# Substitutions in a minibinder against a Nitratireductor tetratricopeptide repeat protein

The surface our binder covered was largely helical, with hydrophobic patches lying among a series of arginines. It belonged to a tetratricopeptide repeat-containing protein from Nitratireductor, and the binder was a small helical protein of 73 residues. Every structure and binding effect here came from prediction rather than measurement.

Here was the target: MRPHINGPASGTVPPASLGPTFDLRWRTLTEEANALYRGGDTASARKCYEAALSEAERLLDAVAAEHDARPAPIIYNVSCHNLAELARALGENAEAEAYCRRAYERLLAVAQNPASPLELRISCVRNLRNALAELTVRLNERHAPPGELDRIVEPVRNAAFSVFRIARHAELARDNCPHCPLS

And here was the starting design: SYEGMTKKERRLAMFEEVLDKMEAALAAGDDAALAALHREAVALLTPEEYEFYSDQLFWADPDAVHRLVRGPR

Structure prediction before any mutation:
Amino acid sequence: MRPHINGPASGTVPPASLGPTFDLRWRTLTEEANALYRGGDTASARKCYEAALSEAERLLDAVAAEHDARPAPIIYNVSCHNLAELARALGENAEAEAYCRRAYERLLAVAQNPASPLELRISCVRNLRNALAELTVRLNERHAPPGELDRIVEPVRNAAFSVFRIARHAELARDNCPHCPLS
Amino acid sequence: SYEGMTKKERRLAMFEEVLDKMEAALAAGDDAALAALHREAVALLTPEEYEFYSDQLFWADPDAVHRLVRGPR
Repeated sequence: MRPHINGPASGTVPPASLGPTFDLRWRTLTEEANALYRGGDTASARKCYEAALSEAERLLDAVAAEHDARPAPIIYNVSCHNLAELARALGENAEAEAYCRRAYERLLAVAQNPASPLELRISCVRNLRNALAELTVRLNERHAPPGELDRIVEPVRNAAFSVFRIARHAELARDNCPHCPLS
Repeated sequence: SYEGMTKKERRLAMFEEVLDKMEAALAAGDDAALAALHREAVALLTPEEYEFYSDQLFWADPDAVHRLVRGPR
């Protein structure tokens, strides 16, 4: 990452909310929530984690709009999974599952959306591996039937094939230009 | 030569055909066919190409996906 330099050379500078420290508000809220949680103030921790999740949602929307390569899907997973772990620690297993499902559903929606930038769709598919793993932990804890597990796996596999087919064709087109054979 | 394709180009075209078959097997829910096609697809790649396609190949591997959802975290 370059040093902190804010002078645009070409006018392609990201919006201020997506600058070089685009996740600063999210990191600050998450670190504050973590400290409150370790100190036993779970009510205040929950509020900070909820604010961090709202910021993660804003970042994900902004990255989609600006065709930014920043790691918003990772941040969204972390925020949802922090709230899931807090809920589990408080004995609220249904809430923990709901946050894991929220991460899964949000990333899947982006991966399935052809209007989303390809790089973001690829990143969402990569991060769905972790989102699905966390959700299936909760489903297995409540002994969900195998059919329920299959129903959440199938859309991810389909989205992954769709997204990576587009990525393969982009890579093959680039290679085909340098590899035009003489006949 | 009417072929016009390099050895690499032919190998990658074969890989694309295997991926098309994998997509059909996935749509049909045929995990046995998908597992066999996954092995064929991997065999067509150099190590560098495998790394590039590894995310695709993970979701195409029914055993890997099963371990993700039913194995240890």

The binder's first helix lay across the target's Phe161, Arg165 and Arg168, and its second offered a salt bridge to Arg157. The third ran past Arg126, Arg129 and Phe164, while the fourth reached toward Asn140 and Asp150. Throughout, residues numbered above 100 belong to the target, and the rest to the binder.

Each mutant carried one substitution and was compared with the reference, the best design up to that point. We begin with the starting design in that role.

## Lysine in place of Gln56

Gln56, on the binder's third helix, rested against the target's Phe164. The model suggested that lysine here left affinity lower than before. Lysine kept that contact and added none, so it may simply have brought an uncompensated positive charge to an arginine-rich surface.

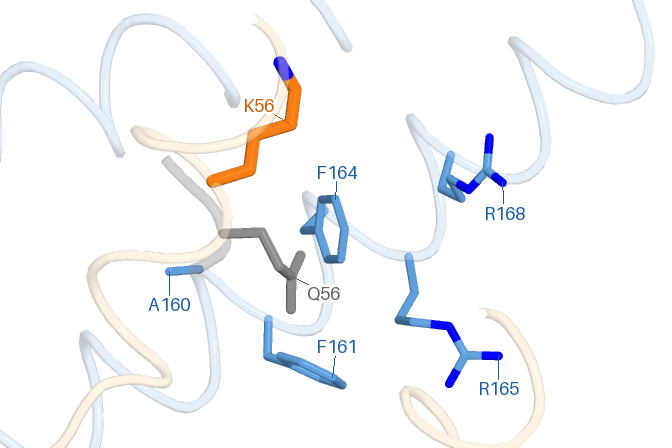
Lysine (orange) in place of Gln56 (gray), with target residues in blue, including Phe161, Phe164 and Arg168. The close-ups each come from a single predicted structure, whose polar contacts are dashed; only those that persist from model to model count as bonds in the text.

## Tryptophan in place of Glu16

On the first helix, Glu16 touched the target's Leu172 and formed a salt bridge with Arg168. Grafting tryptophan onto the reference loosened its predicted grip. The ring lay against Arg168 but missed Leu172, and the binder's Tyr53 lost touch with Arg168. Asp20 took over the salt bridge, apparently without making up the difference.

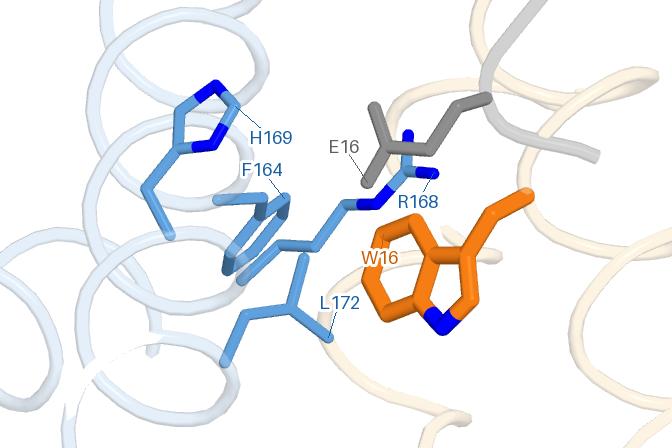
Tryptophan in place of Glu16, with the target's Arg168, His169 and Leu172.

## Glutamine in place of Phe52

Phe52, on the third helix, leaned on the target's Glu171. Relative to the reference, the glutamine mutant was predicted to bind about the same, and it was set aside. Glutamine hydrogen-bonded to Glu171, plausibly a fair trade for the ring's contact, while the distant bridge from Arg70 to Asp150 disappeared.

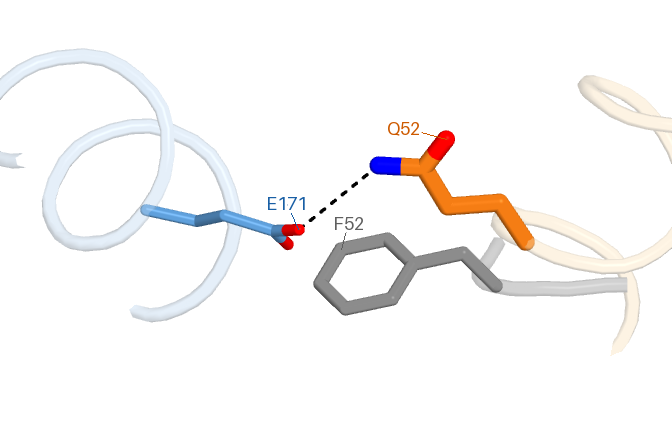
Glutamine in place of Phe52, with the target's Glu171.

## Tyrosine in place of Gln56

Back at position 56, glutamine touched the target's Phe164. Following a change to tyrosine, the binder was predicted to bind more weakly. Yet the ring reached Ile122 and Val125 as well as Phe164, so the contacts alone did not explain the loss. Perhaps the hydroxyl paid a price for leaving water without finding a partner.

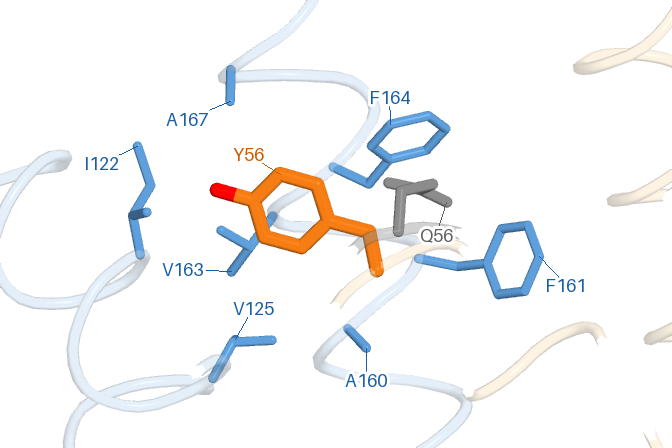
Tyrosine in place of Gln56, with the target's Ile122, Val125, Val163 and Phe164.

## Lysine in place of Arg70

Arg70, on the fourth helix, formed a salt bridge with the target's Asp150. Lysine, applied here, yielded a binder computed to be about equivalent to the reference, which stayed in place. Lysine only grazed Asn140 and Leu149, and the backbone hydrogen bond from Trp59 to Arg157 also dropped out. The bridge to Asp150 seemed to contribute little.

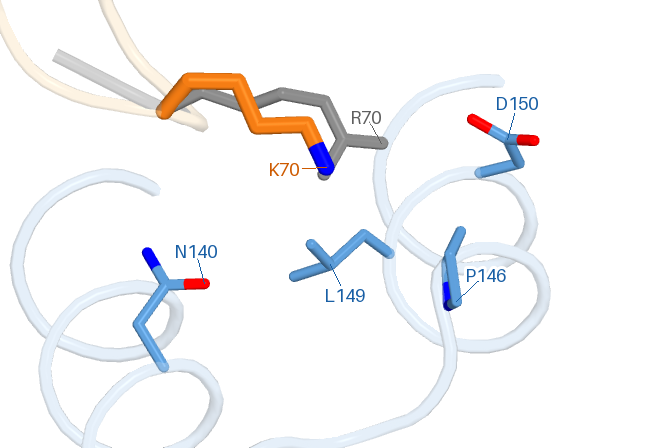
Lysine in place of Arg70, with the target's Asn140, Leu149 and Asp150.

## Phenylalanine in place of Gln56

The reference still had Gln56 against the target's Phe164. The model suggested that phenylalanine left affinity higher than before, and this mutant became the reference. Its ring nestled among Ile122, Val125, Val163 and Phe164. Tyrosine had reached much the same patch and lysine had offered a charge, so the likely lesson was that this spot suited a large side chain with no polar tip.

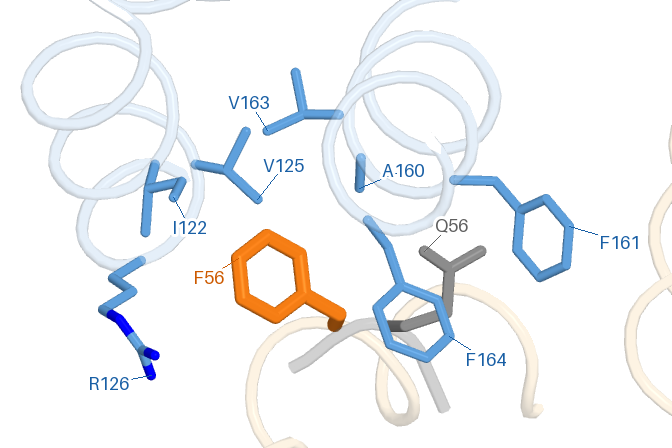
Phenylalanine in place of Gln56, with the target's Ile122, Val125, Val163 and Phe164.

## Arginine in place of Leu68

Leu68, on the fourth helix, sat against the target's Ala133. Grafting arginine onto the new reference greatly loosened its predicted grip. Arginine still touched Ala133, but it brought its positive charge close to the target's Arg129. Repulsion was the likely culprit, even though the binder's Asp55 gained a salt bridge to that same arginine.

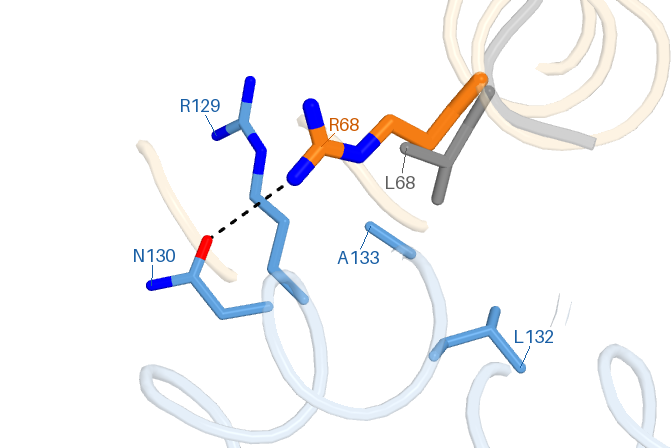
Arginine in place of Leu68, with the target's Arg129, Leu132 and Ala133.

## Asparagine in place of Asp55

Asp55, on the third helix, lay against the target's Arg126 and formed a salt bridge with it. Relative to the reference, asparagine was predicted to bind worse. It kept the contact but lost the bridge. Because the two side chains are nearly the same shape, this pointed to the negative charge as the useful feature.

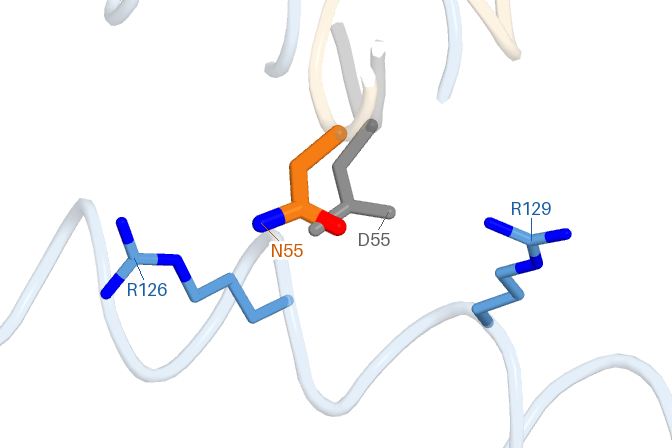
Asparagine in place of Asp55, with the target's Arg126 and Arg129.

## Leucine in place of Met22

Met22, on the first helix, rested on the target's Phe161. Following substitution with leucine, the binder was expected to bind more weakly. Leucine still met Phe161, but the bridges from Asp31 to Arg157 and from Arg70 to Asp150 were lost. The branched side chain may have shifted the binder slightly where flexible methionine had fitted.

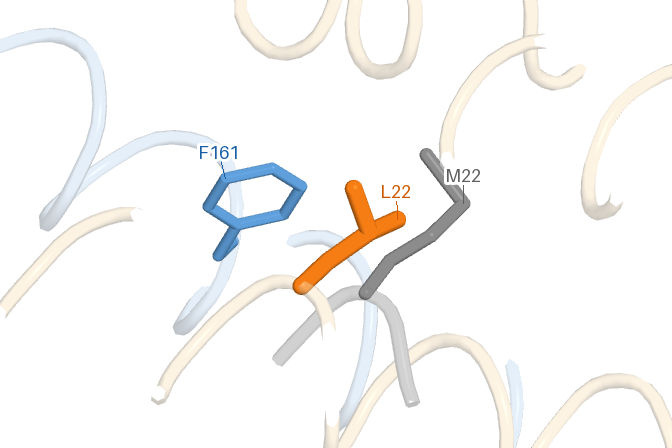
Leucine in place of Met22, with the target's Phe161.

## Tyrosine in place of Arg70

Arg70 was still paired with the target's Asp150. Tyrosine, applied here, yielded predicted binding on a par with the reference, and arginine stayed. The ring lay against Pro146 and Leu149, with hydrogen bonds to Asp150 and the backbone of Pro146. Taken with the lysine mutant, this suggested a tolerant position at the edge of the interface.

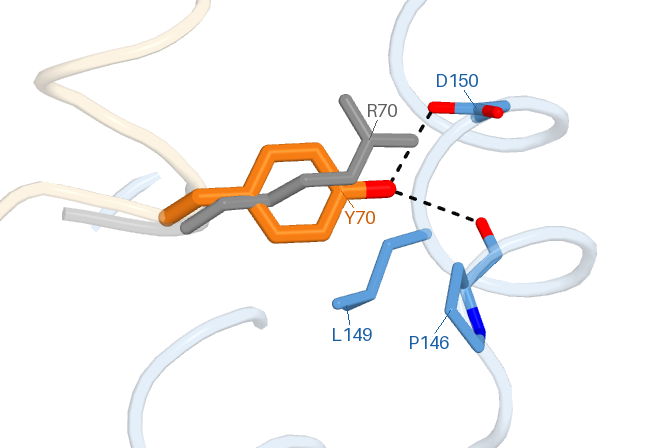
Tyrosine in place of Arg70, with the target's Pro146, Leu149 and Asp150.

## Tyrosine in place of Phe58

Phe58, on the third helix, lay along the target's Arg129. The model suggested that tyrosine left affinity lower than before. The ring kept its contact, and the hydroxyl gained no bond to the target. Elsewhere Phe56 picked up Ala160 and Val69 lost Thr136, small shifts that offered no clear explanation.

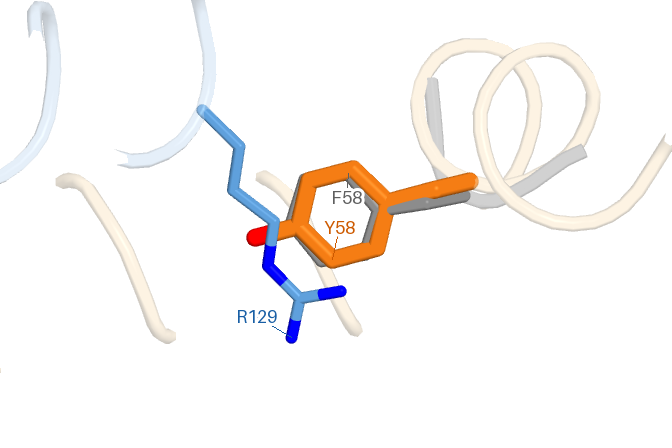
Tyrosine in place of Phe58, with the target's Arg129.

## Glycine in place of Pro62

Pro62, on the fourth helix, only brushed the target's Arg157. Grafting glycine onto the reference loosened its modelled grip. Glycine made the same faint contact, so the cause may have lain within the binder. Proline restrains the backbone, and glycine could have let this helix move more freely.

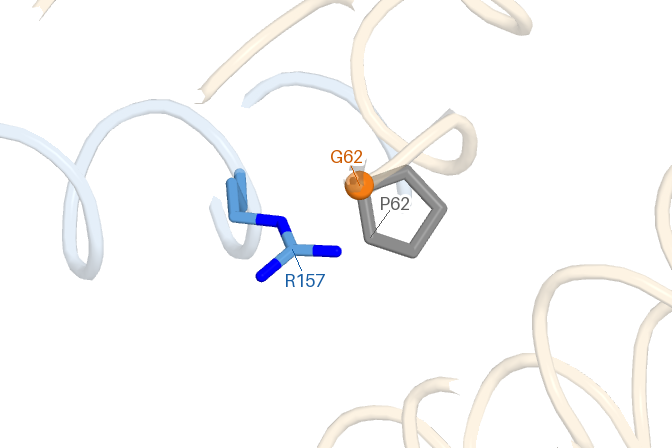
Glycine in place of Pro62, with the target's Arg157.

## Phenylalanine in place of Tyr53

In the reference, Tyr53 on the third helix touched the target's Phe164 and Leu182. The phenylalanine mutant was predicted to bind worse by comparison. It kept Phe164 but no longer reached Leu182, and although Phe56 gained Ala160, Leu19 lost Arg165. The hydroxyl may have provided useful reach here.

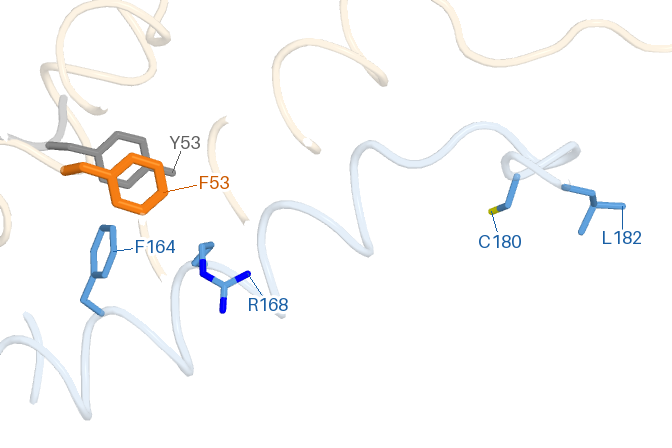
Phenylalanine in place of Tyr53, with the target's Phe164, Arg168 and Leu182.

## Asparagine in place of Tyr53

The same Tyr53, spanning the target's Phe164 and Leu182, was next exchanged for asparagine. Following this substitution, computed binding was weaker. Asparagine hydrogen-bonded to Arg168 but gave up both original contacts, and Glu16 and Leu19 lost their hold on Arg165. Neither a bare ring nor a small polar group seemed able to stand in for the whole tyrosine.

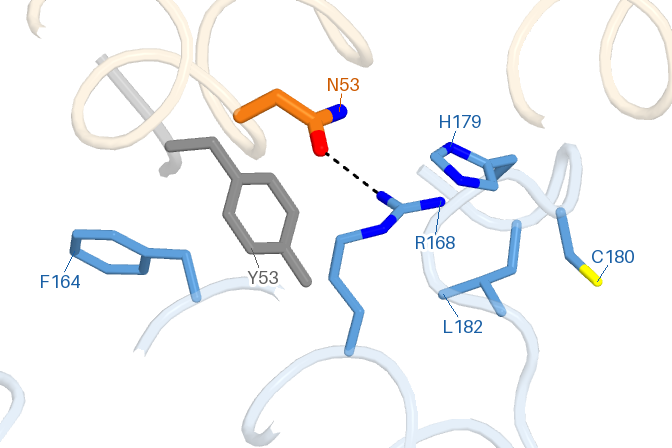
Asparagine in place of Tyr53, with the target's Phe164, Arg168 and Leu182.

## Phenylalanine in place of Ala60

Ala60, on the third helix, had been near the target's Phe161 at the start but made no consistent contact in the current reference. Phenylalanine, applied here, yielded a tighter predicted binder, which became the reference with Phe56 retained. The new ring met Ala160, Phe161 and Phe164, and Phe56 now touched Ala160 too. It probably filled a hydrophobic gap that alanine had left open.

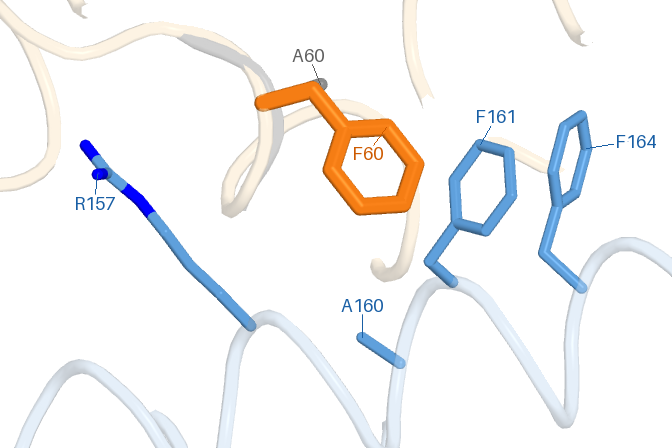
Phenylalanine in place of Ala60, with the target's Ala160, Phe161 and Phe164.

## Isoleucine in place of Trp59

Next door, Trp59 touched the target's Leu128, Arg129, Leu132, Val156, Arg157 and Ala160, and made a backbone hydrogen bond to Arg157. The model suggested that isoleucine left affinity lower than before. It kept that bond and touched Val153, Val156 and Arg157, but lost the rest, and neighbouring contacts rearranged. Isoleucine was probably too small to span the groove between these target helices.

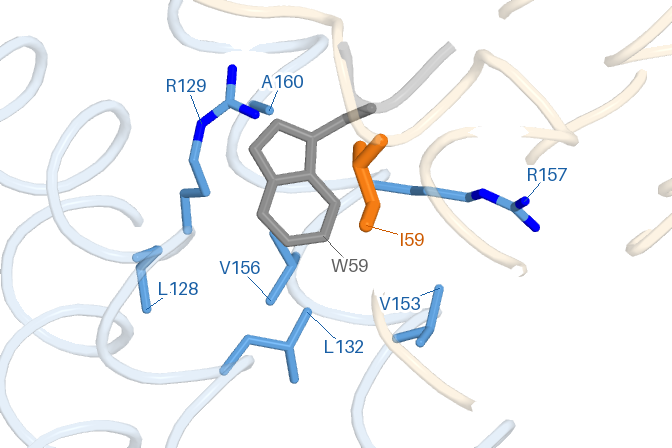
Isoleucine in place of Trp59, with the target's Leu128, Arg129, Leu132, Val156 and Arg157.

## Glutamate in place of Asp55

Asp55 still held its salt bridge with the target's Arg126. Grafting glutamate onto the reference left the predicted grip essentially unchanged, so aspartate remained. The longer side chain still touched Arg126 but paired with Arg129 instead. Set beside asparagine, this implied that keeping the charge mattered more than which arginine received it.

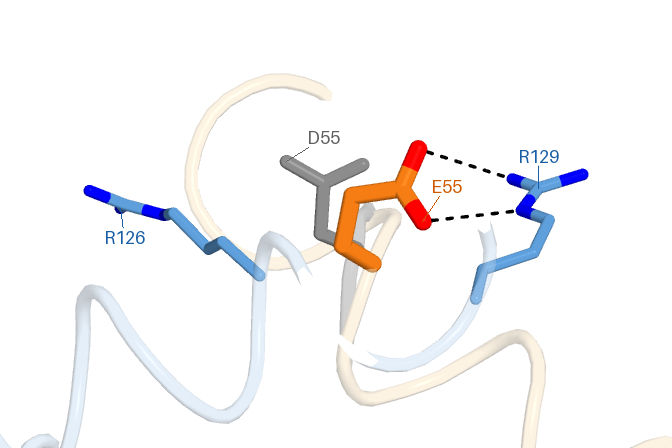
Glutamate in place of Asp55, with the target's Arg126 and Arg129.

## Phenylalanine in place of Glu23

Glu23, on the first helix, lay against the target's Phe161 and formed a salt bridge with Arg165. Relative to the reference, phenylalanine was predicted to bind far worse. The ring touched Phe161, but the bridge was gone, and Leu19 lost both Phe161 and Arg165. The substitution likely removed an important charge pair while crowding a neighbour.

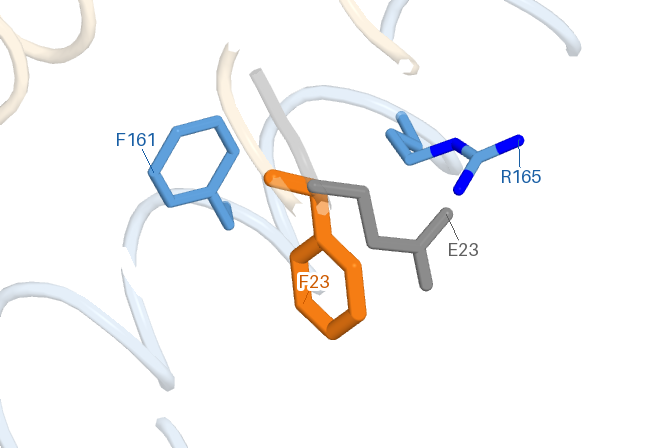
Phenylalanine in place of Glu23, with the target's Phe161 and Arg165.

## What the predictions favored

The best design overall carried phenylalanine in place of both Gln56 and Ala60. Its predicted binding was far better than the starting design's, and its interface was modelled with confidence.

Here was its sequence: SYEGMTKKERRLAMFEEVLDKMEAALAAGDDAALAALHREAVALLTPEEYEFYSDFLFWFDPDAVHRLVRGPR

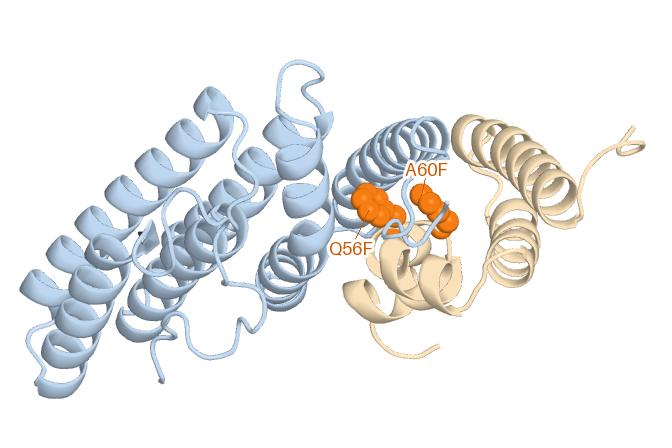
The final complex, with the target in pale blue, the binder in pale orange and the substituted side chains as orange spheres.

The predictions favored an aromatic core on the binder's third helix. That meant phenylalanine at 56 against the target's Ile122, Val125, Val163 and Phe164, tryptophan at 59 between Leu132 and Val156, and phenylalanine at 60 against Phe161 and Phe164. Fine detail counted, since tyrosine was preferred at 53 but phenylalanine at 56 and 58.

Around that core, they favored acidic side chains facing the target's arginines: glutamate at 16 and 23, and either acid at 55. Met22, Pro62 and Leu68 each did better than the alternative tried, while positions 52 and 70 tolerated change without gain.

They disfavored shrinking the core aromatics, trading those acids for uncharged side chains, and adding positive charge, especially beside Arg129. In these models, the target wanted its hydrophobic patches filled and its arginines met with negative charge.